The target was D-beta-hydroxybutyrate dehydrogenase from Planctomycetia.

Target sequence: MLLQKTALITGAASGIGAEIAKTLYNDGCHIVIADLNEPEFLAELSNSSQKISYIPTDLSDQTDCQALVDRAIQEFGAVDILVNNAGFQHISSVEDFPESVWEKMMQVMLTAPFLLTKHVFPGMKRKQWGRIINMGSIHSHVASLNKAGYTAAKHGLVGLTKSIALEGGPYQITANVVCPAYVRTPLVEKQIESQAEALGISSEEVESQVFLKASATGKIIEPVEVAEIVRYLCSDLAKSVTGACWTIDGGWTAQ

Starting nanobody sequence: EVQLVESGGGLVQAGGSLRLSCAASGFTLEDYENDWYRQAPGKQRVVVASIFDGGYLWYSNSVKGRFTISRDNAKNTVYLQMNSLKPEDTAVYYCAAGNSNDVSGDYIKYWGQGTQVTVSS

Predicted structure:
């Protein structure tokens, strides 16, 4: 139970981020959602007992990163849990990869996690408690063709997390990476449907042929599976788990 | 049937504006990276604007500040608002949608037929 902790979650209007937000909210947290888009699920959680807030945030803008933490502290008094989940993909060969797209990917997926950590860390040190969760990927460990920007950012998060973990340890602050393969988000579900129609095959065949080629379990990961790992890593029972890469990938990277 | 259909091209004087539309059928644009490319005579096709997953926007340096990409999810349509047009913007403009979550080499990208934009001096 995470009663009265405040969690700041980026990229939390949808997908994995939204499921993490709901899971921590149901565990007693106050929630700050940082996203370009307003979450539709706020109405579903409209109870008077806990605070949940949406702060429109462009993480590619360093000014927004500072303002986000300042506003979260103003509204909630602290940020106890930081979940860096915002990201996006661009597929391109290395030689055709636009430099300013590369820069934007690094800003959103690597620099913003650093900046947000920088801004929450002093408060966590004063409270002698904190949790930092960086959402990685199987691309924190391995690569795929034409995903250089994403792979670089997700590998970089592992290094950043290890440094944060060492500095936070004396203050009861832990920092970890969670590395999923494909998760059944609304975006992935829509992509399965679209590819099934375009290719003239069943949704099950799209899953196996496109999304699960290297999966040993043969199943797309459900969002709640990832959210429960995050919940555990935020608990007091995870106080000795720090600097870790926690893979949930159906066995993809075991081979 | 999967289809992307561009419209809104034409002839315009330098300094003028055009708005291109790209309507999708058979799939949902929001599920994909949405791009506008252009191909000037004798040149390679190049991307000029994109909407990435999560809503992040990108523009090439040649169009930044003059062009605006947007999407209307209810109409399943992506737009390119082109302002302060220059003769060097003369090209065939294509919309494209690409799978942003494909970890395999089997990348799927859909293309429109293209719409001609001609900017006279």
């Amino acid at each position: 139970m995470l009663l009265q902790k405040t969690a700041l979650i980026t990229g939390a209007a949808s997908g994995i981020g939204a499921e993490i937000a709901k899971t921590l909210y149901n565990d007693g947290c106050h929630i700050v959602i940082a996203d370009l888009n307003e979450p539709e699920f706020l109405a579903e959680l409209s109870n008077s007992s806990q605070k949940i807030s949406y702060i429109p945030t462009d993480l590619s803008d360093q000014t927004d990163c500072q303002a986000l933490v300042d506003r979260a502290i103003q509204e909630f008094g602290a940020v106890d849990i930081l979940v860096n989940n915002a990201g996006f993909q661009h597929i391109s060969s290395v030689e055709d990869f636009p430099e300013s797209v590369w820069e934007k990917m690094m800003q959103v997926m690597l620099t913003a996690p650093f900046l947000l950590t920088k801004h929450v860390f002093p408060g966590m040190k004063r409270k002698q408690w904190g949790r930092i969760i960086n959402m990685g990927s199987i691309h924190s460990h391995v690569a795929s063709l034409n995903k250089a920007g994403y792979t670089a950012a997700k590998h970089g998060l592992v290094g950043l997390t290890k440094s944060i973990a060492l500095e936070g340890g004396p203050y009861q602050i832990t920092a970890n990476v969670v590395c999923p393969a494909y998760v059944r988000t609304p975006l992935v579900e829509k992509q399965i449907e679209s590819q099934a129609e375009a290719l003239g095959i069943s949704s099950e065949e799209v899953e196996s042929q496109v999304f699960l080629k290297a999966s040993a379990t043969g199943k797309i990961i459900e969002p709640v599976e990832v959210a429960e790992i995050v919940r555990y890593l935020c608990s007091d029972l995870a106080k000795s788990v720090t600097g870790a890469c926690w893979t949930i990938d159906g066995g993809w990277t075991a081979q | 049937e999967v289809q992307l259909v561009e419209s809104g091209g034409g002839l315009v004087q330098a300094g003028g504006s055009l708005r291109l539309s790209c309507a999708a059928s058979g799939f949902t644009l929001e599920d994909y990276e949405n791009d506008w490319y252009r191909q000037a005579p004798g040149k390679q096709r190049v991307v000029v604007a994109s909407i990435f997953d999560g809503g992040y926007l990108w523009y090439s340096n040649s169009v930044k500040g003059r062009f605006t990409i947007s999407r209307d999810n209810a109409k399943n349509t992506v737009y390119l608002q082109m302002n302060s047009l220059k003769p060097e913007d003369t090209a065939v403009y294509y919309c494209a949608a690409g799978n942003s979550n494909d970890v395999s080499g089997d990348y799927i990208k859909y293309w429109g037929q293209g719409t001609q934009v001609t900017v006279s001096s």

Every structure and effect described here was computed by structure prediction, and none was measured.

The first design carried D53N/D102F (numbered sequentially along the chain), and its predicted interaction lost much strength against the starting nanobody, the initial reference. Binder D53, in CDR2, had rested against target F88 and hydrogen-bonded to the Q89 backbone, while the backbone of binder D102, in CDR3, had bonded to target K147 and Y182. The variant could not be placed reliably on the target, and neither mutation could be blamed alone.

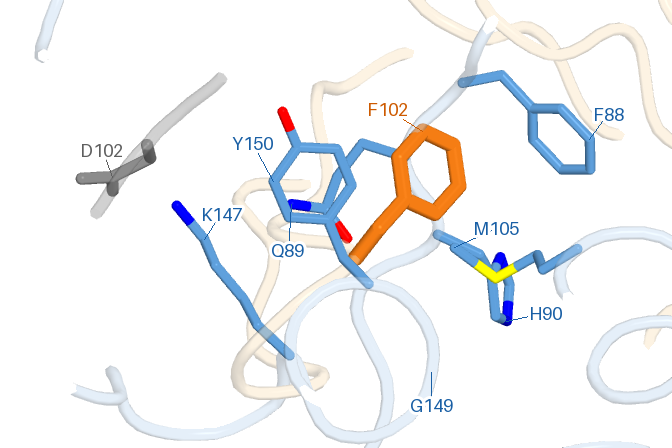
D102F overlaid on the earlier pose, with the old side chain gray, the new one orange and target residues, including F88, H90, K147 and Y150, blue. In every panel, a dashed line is a polar contact in that particular model; a bond that most other predictions lack is treated as absent in the text.

The predicted effect of D102W alone on affinity was strongly detrimental. Again no dependable binding pose emerged. A bulky indole may have been hard to fit where the loop backbone approached target K147 and Y182.

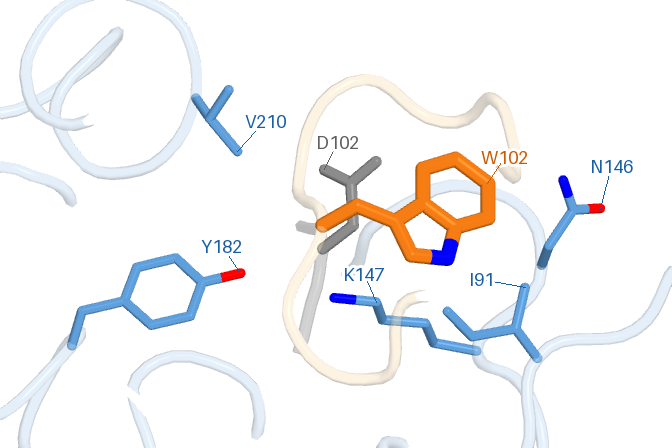
D102W overlaid on the earlier pose, near target I91, K147, Y182 and V210.

With W58D in CDR2, the nanobody was expected to bind far more strongly, and this design became the reference. The tryptophan had lain against target P98, S100 and V101, hydrogen-bonding to S100. Aspartate kept all of this except the P98 contact, suggesting that a small polar group suited this helical patch better than a large ring. The gain came even though binder D31 lost its bond to target Q191 and binder D53 loosened from target F88 and Q89.

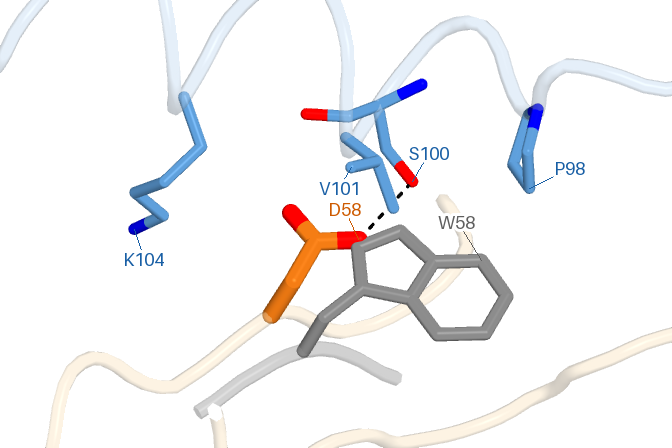
W58D beside target P98, S100, V101 and K104.

In this binder, D53V/D58W greatly reduced predicted binding. Valine met target L187, which the aspartate had only grazed, and tryptophan resumed its old contacts with target P98, S100 and V101. Binder Y32 also lost a hydrogen bond to target S194. Given the previous design, the returning tryptophan was the likelier cause.

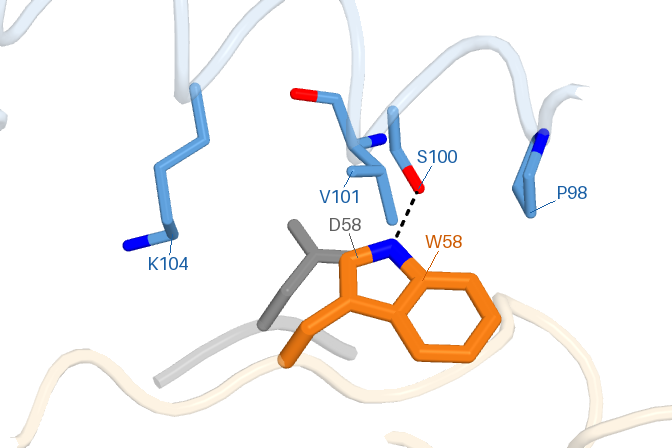
D58W beside target P98, S100, V101 and K104.

The E33T/S104M design was predicted to bind less strongly than the reference. Binder E33, in CDR1, had hydrogen-bonded to target H90, whereas the shorter threonine only brushed Q89. In CDR3, S104 had sat against target V210, but methionine merely skimmed S144 and K147. Each mutation gave up a contact, so either could have contributed.

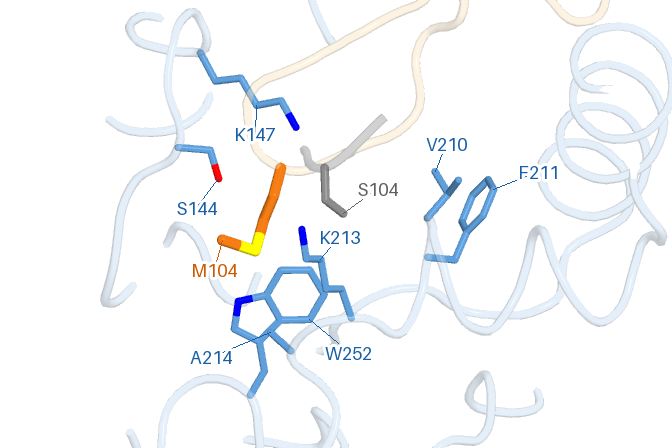
S104M among target S144, K147, V210 and F211.

The modelled interaction of the D102I design kept about the strength of the reference, and the mutation was not carried forward. Binder D102 had only light contacts in this reference; isoleucine lay against hydrophobic target V210 and F211 and made a backbone hydrogen bond to K147, for no net gain. The position may tolerate an aliphatic group better than an aromatic one, although the aromatics were tried before W58D.

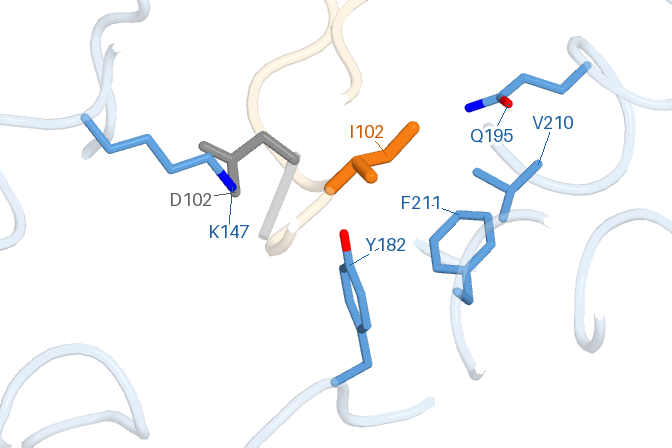
D102I near target K147, V210 and F211, with the old binder overlaid on the new pose.

For G54R/Y56R, the computed effect on affinity was severely detrimental. The backbone of binder G54 had bonded to target N37. Binder Y56 had nestled among target L36, D58, F88 and V108 and hydrogen-bonded to the L59 backbone. No reliable pose remained, plausibly because two long, charged side chains fitted poorly around this largely hydrophobic site, though their effects were not separated.

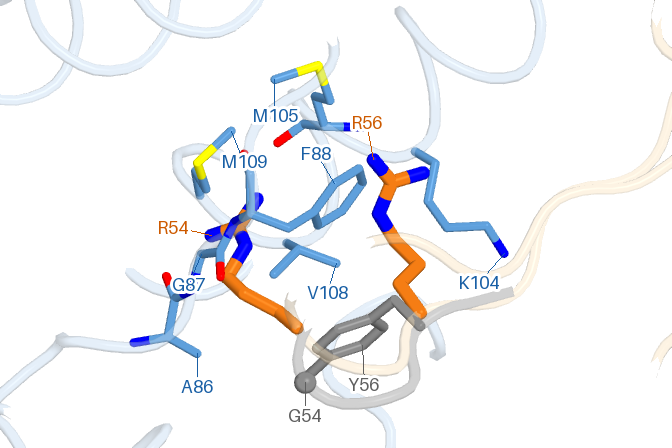
G54R/Y56R overlaid on the earlier pose, near target F88, K104, M105 and V108.

Given D58L, the nanobody was expected to bind less strongly. Leucine touched target S100, V101 and K104, but its side chain could not keep the hydrogen bond to S100. Tryptophan had made that bond and still fared poorly, so aspartate's advantage probably combined small size with polarity, perhaps helped by its negative charge near target K104.

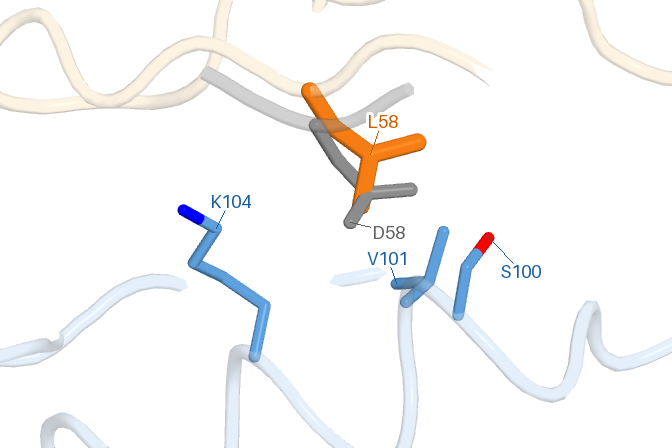
D58L beside target S100, V101 and K104.

G55W sharply reduced predicted binding. Binder G55 had made only glancing contact with target L36, yet the tryptophan design had no trustworthy pose. Glycine needs little room and allows backbone angles that other residues resist, and either property may have mattered in this CDR2 turn.

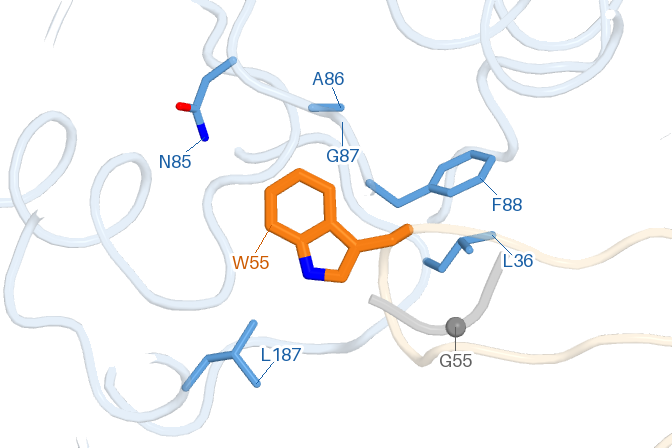
G55W overlaid on the earlier pose, near target L36, G87, F88 and L187.

The G105D/D106Y design was modelled as binding more strongly than the reference and replaced it. Both CDR3 positions had scarcely reached the target. Now binder D105 met target L145, and binder Y106 spread across target Q195, L199 and V210, a partly hydrophobic surface suited to a ring. Binder D102 also gained a backbone bond to target H139, and binder V103 a contact with target I138. Neither mutation was tried alone, so the credit belonged to the pair.

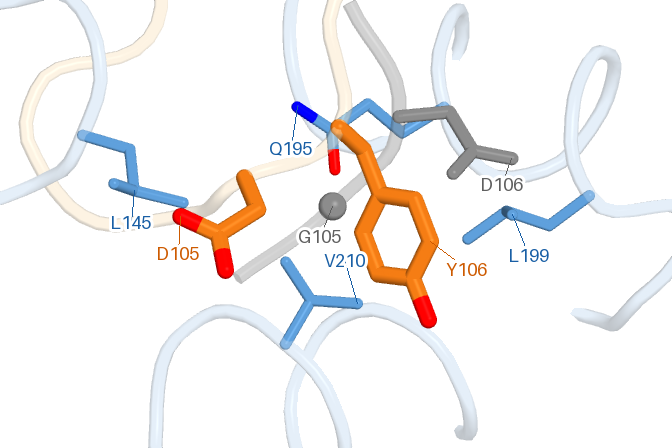
G105D/D106Y with target L145, Q195, L199 and V210.

With L57R, the predicted interaction stayed about as strong as the reference, which was retained. Leucine and arginine both bonded to target K104 through the binder backbone, which probably made the side chain unimportant. The new contacts with target H139 and I138 disappeared without evident cost.

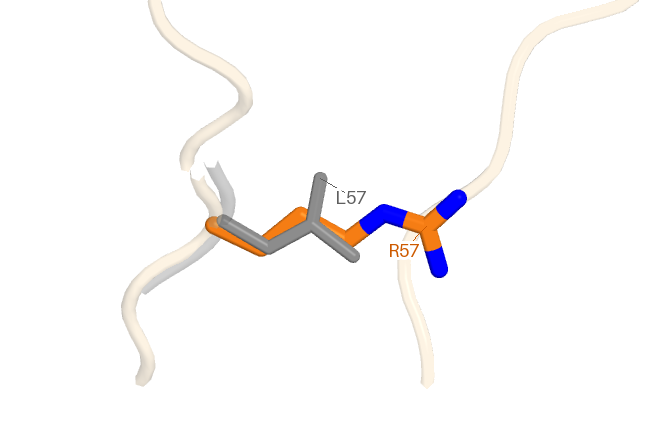
L57R, with no target residue close enough to be drawn.

The expected effect of G54E/Y56I on affinity was detrimental. Glutamate kept the backbone bond to target N37 and added a bond to S14, but brought its negative charge close to target D35. Isoleucine touched target L36, F88 and K104 while losing tyrosine's contacts with target D58 and V108 and its bond to L59. Charge repulsion, a less complete fit or both could have explained the decline.

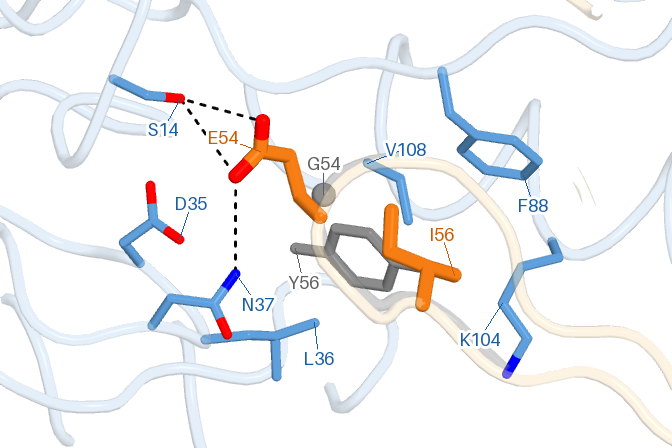
G54E/Y56I with target S14, D35, L36, N37, F88 and V108.

With D53V alone, the nanobody was predicted to bind more strongly, giving a new reference. Aspartate had hovered at the edge of target G87, F88 and L187, whereas valine settled against L187. Replacing a poorly partnered charge with a small hydrophobic group probably suited this nonpolar spot, even though binder Y106 lost contact with target L199. The result also supported blaming tryptophan for the earlier D53V/D58W loss.

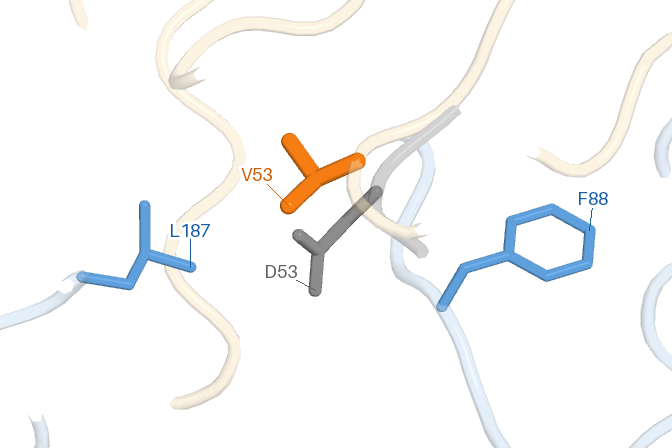
D53V beside target F88 and L187.

The N101A/V103A design was computed to bind about as strongly as the reference and was not kept. Binder N101 had hydrogen-bonded to target Q89, K147 and Q191 and touched Y182; alanine only grazed Q191. Binder V103 had contacted target I138, H139, A181 and Y182; alanine held only Y182, adding a backbone bond to it. The contacts did not explain why these losses cost so little.

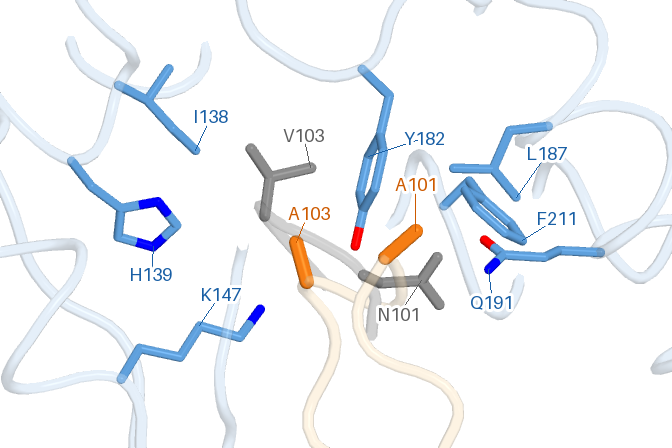
N101A/V103A with target I138, H139, K147, Y182 and Q191.

The best design overall carried D53V/W58D/G105D/D106Y. Its interface was confidently modelled, and it was predicted to bind far more strongly than the start.

Final sequence: EVQLVESGGGLVQAGGSLRLSCAASGFTLEDYENDWYRQAPGKQRVVVASIFVGGYLDYSNSVKGRFTISRDNAKNTVYLQMNSLKPEDTAVYYCAAGNSNDVSDYYIKYWGQGTQVTVSS

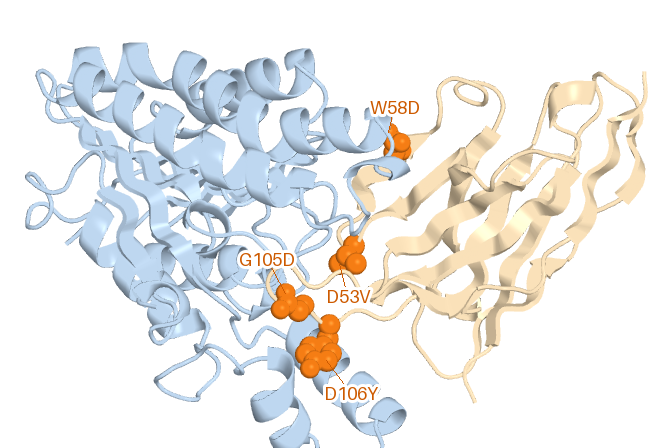
The final complex, with the target pale blue, the binder pale orange and side chains that differ from the start as orange spheres.

Against this target, the predictions favored a closely fitted CDR2. At binder position 58 they preferred a small, acidic side chain facing target S100 and V101, and at 53 a small hydrophobic one against target L187. The best design kept glycines at 54 and 55, and a tyrosine at 56 that combined packing among target L36, F88 and V108 with a bond to the L59 backbone. In CDR1 it kept E33, long enough to reach target H90. The evidence for binder positions 33, 54 and 56 came only from paired mutations.

In CDR3, the predictions favored aspartate at 105 together with tyrosine at 106, reaching target L145 and V210. Binder positions 101 and 103 tolerated alanine despite their many contacts, and 57 tolerated arginine. The predictions disfavored tryptophan or leucine at 58, tryptophan at 55 and, at least in the starting nanobody, a large aromatic at 102. They also argued against pairing a charged residue at 54 with the loss of Y56, and against E33T/S104M.